Designing a nanobody against a Carnobacterium 3-dehydroquinate dehydratase

An arginine on a helix stands out in this site on 3-dehydroquinate dehydratase from Carnobacterium. With a second arginine on a nearby loop, it forms a positively charged patch among aromatic side chains. The binder is a nanobody, and each trial changes one or two of its residues. Structures and outcomes alike are computed, not measured, so every verdict on binding is a prediction drawn from a modeled interface.

Target sequence: MKIVIINGPNLNFLGTREPEIYGTQTLEEIESKIQKYAETQEVDCSFFQSNSEGELIDRIQQAHMDKADGIVLNPAAYTHYSYAIHDAVKSIMIPTVEVHLSAIHARESFRKESVIASACIGQISGFGPTGYLLAIHALKEVIK

Starting nanobody: EVQLVESGGGLVQAGGSLRLSCVASGIILELADMAWYRQPPGNERDWVATIVGRLIDYADSVKGRFTVSRDNAKNTLYLQMNSLEPEDTATYYCWDEDLDIWGQGTLVTVSS

Residues are numbered sequentially along each chain, not by an antibody convention. The helical arginine is the target's Arg111, and its neighbor is Arg107. At the start, the binder's Asp33 and Glu97 form salt bridges with both. Of the binder's three variable loops, CDR1 reaches the target's Pro9, Asn10 and Asn51, CDR2 lies against His80, Tyr81 and Phe110, and CDR3 stretches from the arginines to Phe13 and Leu14.

Trial 1. A32L, in CDR1, is predicted to be strongly deleterious. The binder's Ala32 only grazes the target's Asn10 and Ala77, and with leucine there the nanobody finds no reliable binding position. Light contact need not mean spare room: a branched side chain may crowd the interface or distort its own loop. The starting design stays.

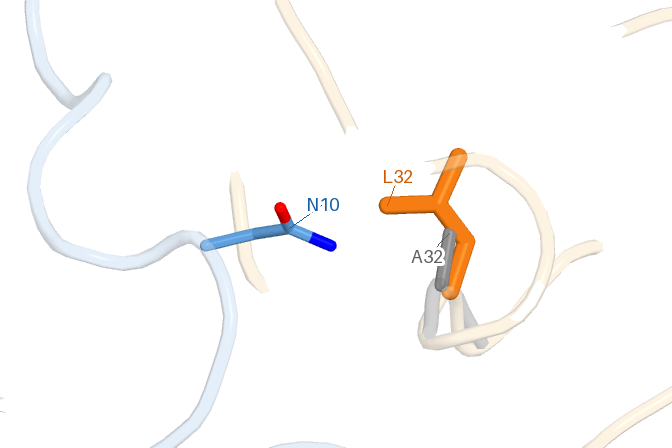
The A32L change near the target's Asn10, with the old side chain in gray, the new one in orange and target residues in blue. Dashes in these pictures mark polar contacts in a single prediction; the text follows the consensus of the predictions, so the two can differ.

Trial 2. L99R and I101S, both in CDR3, bring a predicted loss. The binder's Leu99 rests against the target's Leu11, Phe13 and Leu14. Arginine keeps Leu14 and hydrogen-bonds to the Asn10 backbone, but gives up the rest of this hydrophobic patch. Ser101 drops the isoleucine's contact with the target's Arg17, and the binder's Trp102 loses its backbone hydrogen bond to that residue. Reduced nonpolar packing is a plausible cause, though either change could be responsible. Neither is kept.

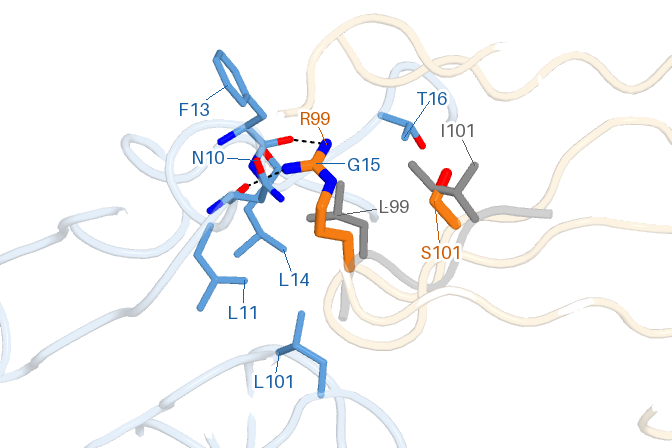
L99R and I101S, with the target's Asn10, Leu11, Phe13 and Leu14 among the residues drawn.

Trial 3. D57E, in CDR2, is predicted to be neutral. The binder's Asp57 hydrogen-bonds to the target's Ser109 and lies against Ser109 and Phe110. Glutamate, one carbon longer, keeps the packing without the hydrogen bond, while the binder's Asp33 loses its salt bridge to the target's Arg111. Those bonds may be dispensable, or offset by small new contacts between CDR3 and the target's Ser102. Asp57 stays.

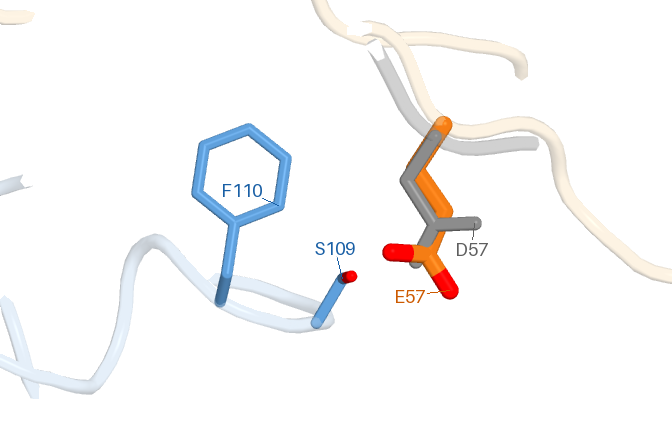
D57E beside the target's Ser109 and Phe110.

Trial 4. For E97K with D98S, both in CDR3, the prediction is a large loss. The binder's Glu97 pairs with the target's Arg107 and Arg111 and hydrogen-bonds to Ser102, while Asp98 touches Ala76 and hydrogen-bonds to the Ala77 backbone. The variant has no dependable docked position from which to read new contacts. Removing two acids and facing the arginines with lysine probably turns attraction into repulsion, although the changes are not tested separately. Both are discarded.

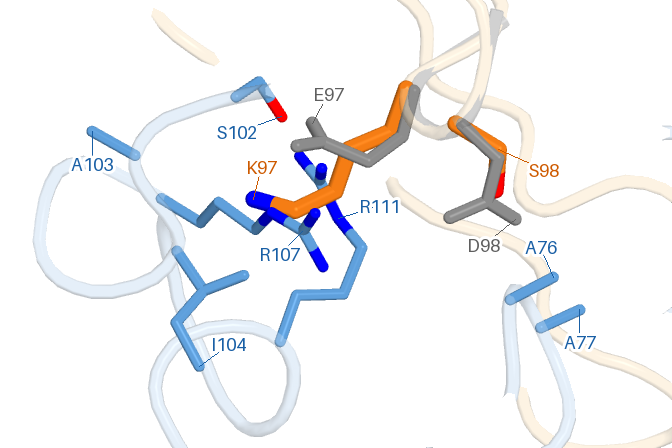
E97K and D98S laid onto the earlier design's pose, near the target's Ala76, Ala77, Arg107 and Arg111.

Trial 5. D98Y, in CDR3, is predicted to be beneficial. Where aspartate reaches only the target's Ala76 and Ala77, the binder's Tyr98 packs against both alanines and Arg107, and hydrogen-bonds to His80, Arg107 and the Ala76 backbone. Tyrosine offers a broad ring tipped with a hydroxyl, which seems to suit a recess that is partly nonpolar and partly polar. The gain comes even though the binder's Asp33 and Val52 let go of the target's His80, and Leu99 leaves the target's Leu11. This becomes the best design so far.

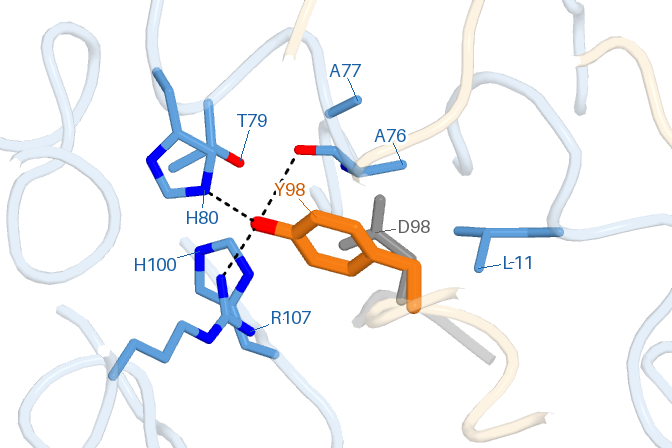
D98Y among the target's Ala76, Ala77, His80 and Arg107.

Trial 6. L31M in CDR1 and G53A in CDR2 give a large predicted loss. The binder's Leu31 sits on the target's Pro9 and Asn51, and Gly53 just brushes Tyr81. The variant cannot be placed on the target with confidence, so contacts offer no explanation. Methionine may fit less snugly than leucine, or alanine may disturb the CDR2 turn. Neither change is carried forward.

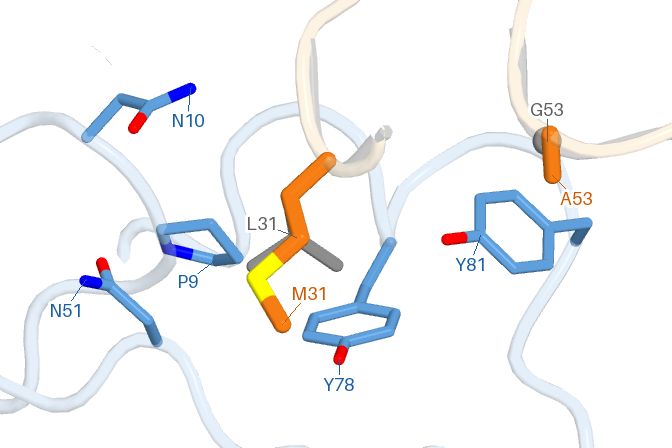
L31M and G53A, with the target's Pro9, Asn51 and Tyr81.

Trial 7. D33Y in CDR1, paired with L99E in CDR3, is predicted to be highly deleterious. The binder's Tyr33 replaces a salt bridge to the target's Arg111 with packing on His80, Arg107 and Arg111, plus hydrogen bonds to Ser109 and the Arg111 backbone. However, the binder's Glu97 also loses its salt bridge to Arg111, and Glu99 scarcely reaches the target's Phe13 and Leu14, which leucine covered. The ring may displace its neighbors, and a carboxylate is a poor partner for a hydrophobic patch. Both changes are dropped.

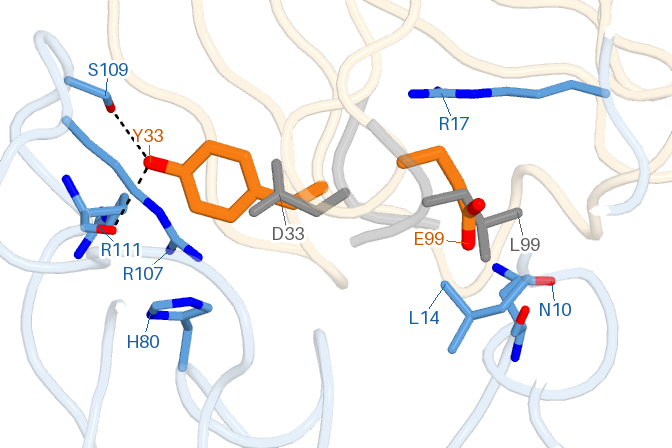
D33Y and L99E, with the target's Leu14, His80, Arg107, Ser109 and Arg111.

Trial 8. A predicted gain follows from A32G in CDR1 and D100L in CDR3. The binder's Gly32, like alanine, only skims the target's Asn10 and Ala77. Leu100 gives up the aspartate's backbone hydrogen bond to the target's Arg17 and lies loosely near Tyr22, Thr24 and Ser102. Elsewhere, the binder's framework Tyr37 regains a hydrogen bond to the target's Arg111, and Ile101 leaves Arg17. These contacts do not clearly explain the gain, though a smaller residue 32 may help the loop settle, which would fit trial 1. Both changes enter the best design so far.

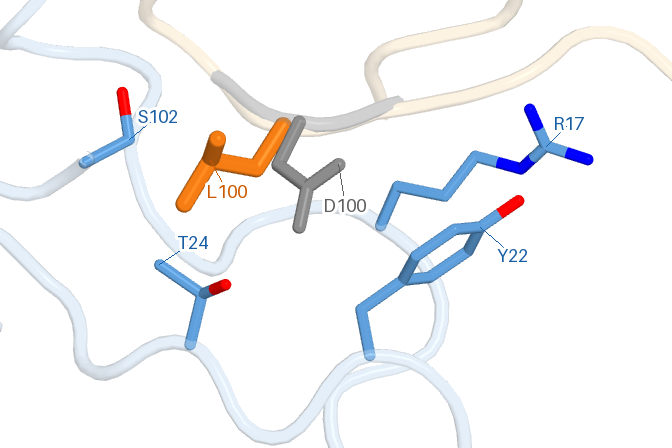
D100L near the target's Arg17, Tyr22, Thr24 and Ser102.

Trial 9. D33G in CDR1 with L55R in CDR2 comes out neutral in the prediction. The binder's Gly33 surrenders the salt bridge to the target's Arg111 and only brushes Ala77. Arg55 keeps the leucine's contact with the target's Phe110, adds Tyr81, hydrogen-bonds to the His80 backbone and forms a salt bridge with Glu113. A gain at one position may cancel a loss at the other, or both may matter little. The pair is not adopted.

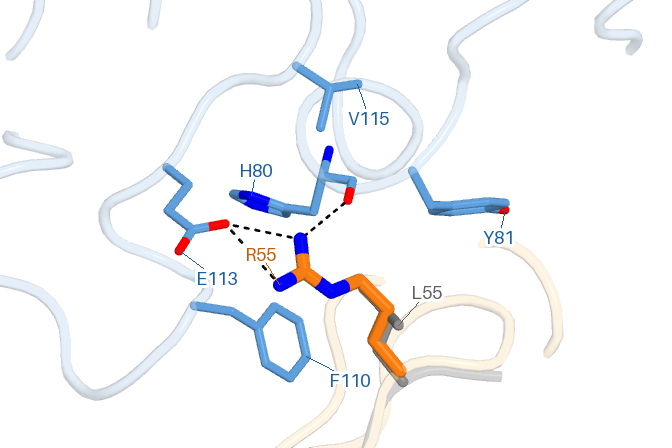
L55R with the target's His80, Tyr81, Phe110 and Glu113.

Trial 10. D33S in CDR1 and T50N in CDR2 are together predicted to be beneficial. The binder's Ser33 rests on the target's Ala77 instead of pairing with Arg111. Asn50 preserves the threonine's packing on Phe110 and Arg111 and its hydrogen bond to Arg111, and its amide also reaches the backbone of the target's Glu108. The binder's Glu97 now packs against Arg111, though it loses its hydrogen bond to the target's Ser102. Neither change can take the credit alone, but an acid at position 33 appears unnecessary while another serves the arginines. The variant becomes the best design so far.

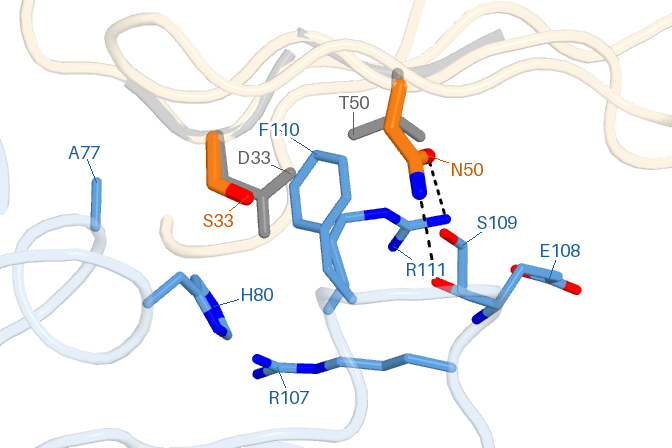
T50N and D33S, with the target's Ala77, Glu108, Phe110 and Arg111.

Trial 11. L55F, in CDR2, produces a large predicted loss. The binder's Leu55 lies against the target's His80 and Phe110, whereas phenylalanine meets Tyr81 and Arg111. The binder's Asn50 loses both Phe110 and the Glu108 backbone, and Tyr37 loses its hydrogen bond to Arg111. Since the long but flexible arginine is tolerated in trial 9, albeit alongside another change, the trouble is probably the rigid, wide ring unsettling its surroundings. Leu55 remains.

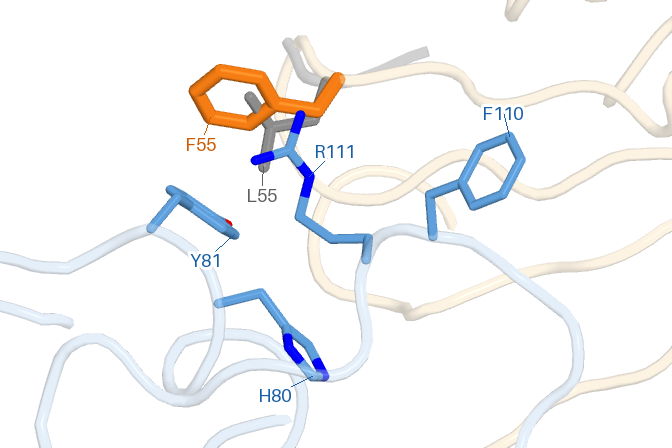
L55F among the target's His80, Tyr81, Phe110 and Arg111.

Trial 12. I28T in CDR1 and E97W in CDR3 are predicted to be severely deleterious. The nanobody docks in a different way, with its Trp97 against the target's Leu101, Gly128 and Pro129, and without the glutamate's salt bridges to Arg107 and Arg111. Thr28 makes no lasting contact, whereas isoleucine touches the target's Asn51 and forms a backbone hydrogen bond with Asn10. Together with trial 4, this suggests that the acid at position 97 anchors the pose, though both trials include a second change. Neither substitution is retained.

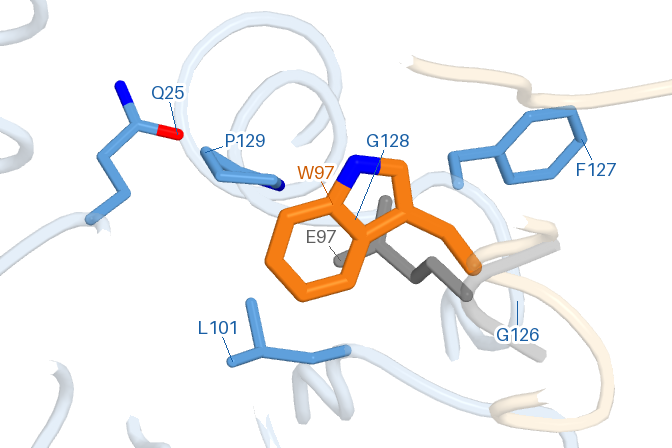
E97W with the old binder laid onto the new pose, near the target's Leu101, Gly128 and Pro129.

Trial 13. G53N, in CDR2, makes no appreciable predicted difference. The binder's Asn53 settles against the target's Tyr81, which glycine hardly reaches, and other contacts hold. An added contact therefore need not improve a design. Glycine is apparently not essential here, which points tentatively to L31M in trial 6, although asparagine adopts glycine-like backbone angles more readily than alanine does. Gly53 stays.

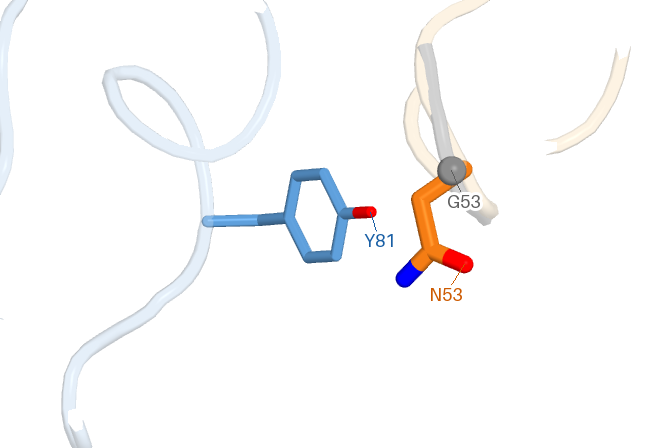
G53N beside the target's Tyr81.

Trial 14. E97D, in CDR3, yields a predicted gain. The binder's Asp97 keeps the glutamate's packing and salt bridges with the target's Arg107 and Arg111, while Asn50 loses its hydrogen bond to the Glu108 backbone. The contacts alone do not account for the improvement. A shorter acid may fit the gap better, or give up less flexibility on binding. This is now the best design so far.

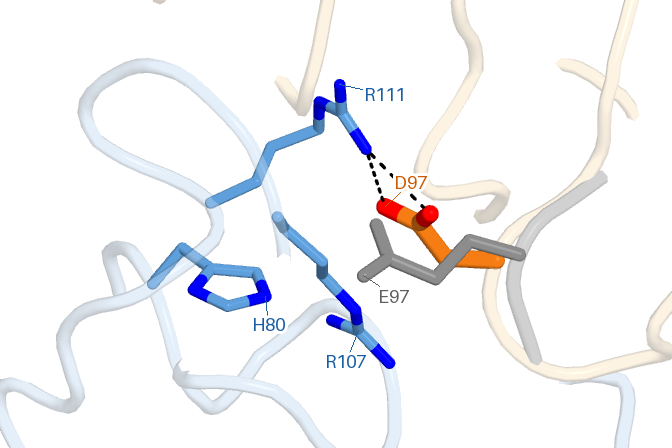
E97D with the target's His80, Arg107 and Arg111.

Trial 15. Combining L31P in CDR1 with G53R in CDR2 leads to a large predicted loss. The binder's Pro31 keeps the leucine's contact with the target's Pro9 but not with Asn51, and Arg53 leans on Tyr81. The binder's Ile27 also comes off Phe13, and Ser33 off Ala77. Losses along CDR1 suggest that proline, which restricts the backbone, reshapes the loop, although the arginine may contribute. Both changes are set aside.

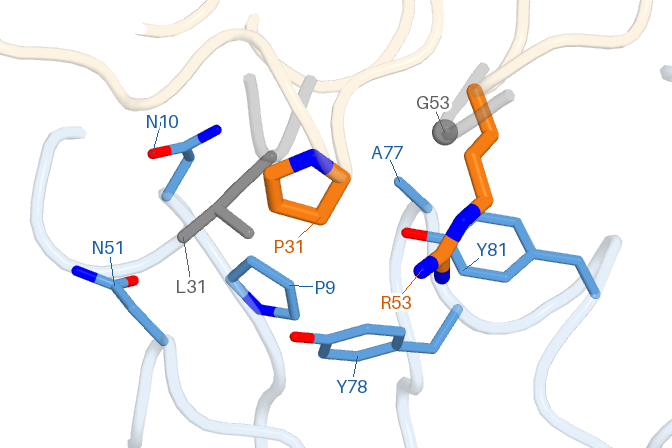
L31P and G53R, with the target's Pro9, Asn51, Ala77 and Tyr81.

Trial 16. I28N in CDR1 with Y98E in CDR3 is predicted to be deleterious. The binder's Asn28 retains the backbone hydrogen bond to the target's Asn10 but loses Asn51. Glu98 touches Ala76 and forms a salt bridge with Arg107, yet forfeits the tyrosine's packing on the target's Ala77, His100 and Arg107 and its hydrogen bonds to His80 and the Ala76 backbone. In line with trial 5, filling this recess seems worth more than adding charge, though I28N may share the blame. Ile28 and Tyr98 stay.

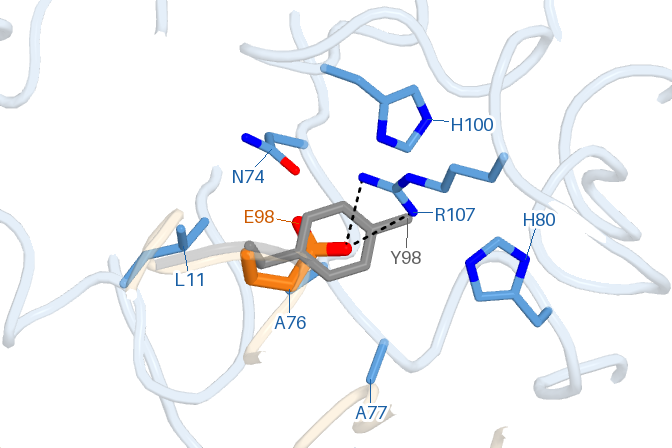
Y98E among the target's Ala76, Ala77, His80, His100 and Arg107.

Trial 17. G53Y in CDR2 and L99F in CDR3 incur a large predicted loss. The binder's Tyr53 packs against the target's Tyr81, and Phe99 meets Asn10, Phe13 and Leu14 just as leucine does. However, the binder's Val2 and Ile27 both lose the target's Phe13. The larger ring at position 99 may push them away, although a cost from Tyr53 cannot be excluded. Neither change is kept.

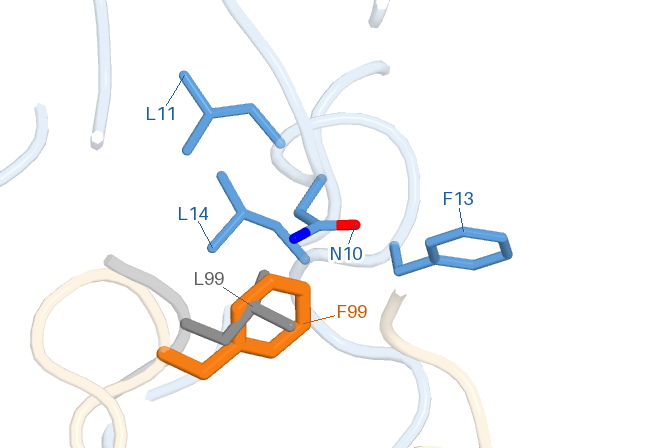
L99F against the target's Asn10, Leu11, Phe13 and Leu14.

The best design overall is the one from trial 14, carrying A32G, D33S, T50N, E97D, D98Y and D100L. It shows a large predicted gain over the starting nanobody, and its interface is modeled with confidence.

Final nanobody: EVQLVESGGGLVQAGGSLRLSCVASGIILELGSMAWYRQPPGNERDWVANIVGRLIDYADSVKGRFTVSRDNAKNTLYLQMNSLEPEDTATYYCWDDYLLIWGQGTLVTVSS

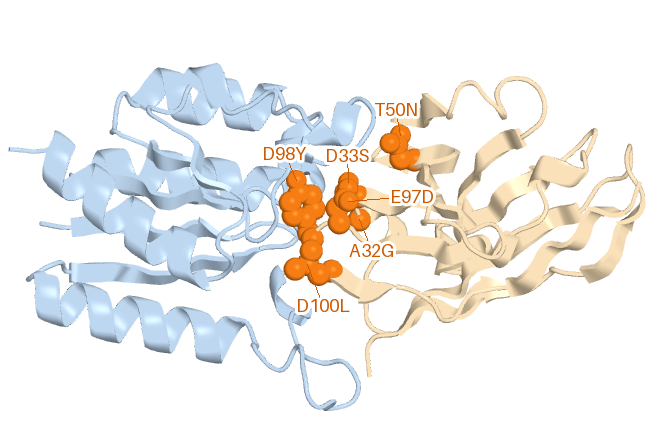
The whole final complex, with the target in pale blue, the binder in pale orange and side chains that differ from the start as orange spheres.

Against this target, the predictions favor a binder built around CDR3. Position 97 wants an acid, preferably aspartate, facing the target's Arg107 and Arg111. Position 98 wants tyrosine, to pack and hydrogen-bond among the target's Ala76, Ala77, His80 and Arg107. Leucine at 99 suits the target's Phe13 and Leu14, with the binder's Val2 and Ile27 also covering Phe13. Around this core, the favored design has small residues at binder positions 32 and 33, asparagine at 50 beside the target's Arg111, and leucine at 100, all of which arrive in pairs. It keeps Ile28 and Leu31 against the target's Asn51, and Val52 and Leu55 against Tyr81 and Phe110.

The clearest things to avoid, in these predictions, are leucine at binder position 32 and phenylalanine at 55. Paired changes also argue, less directly, against removing the acid at 97, placing a charge or a ring at 99, putting a large residue at 33 or 53, and replacing Ile28 or Leu31.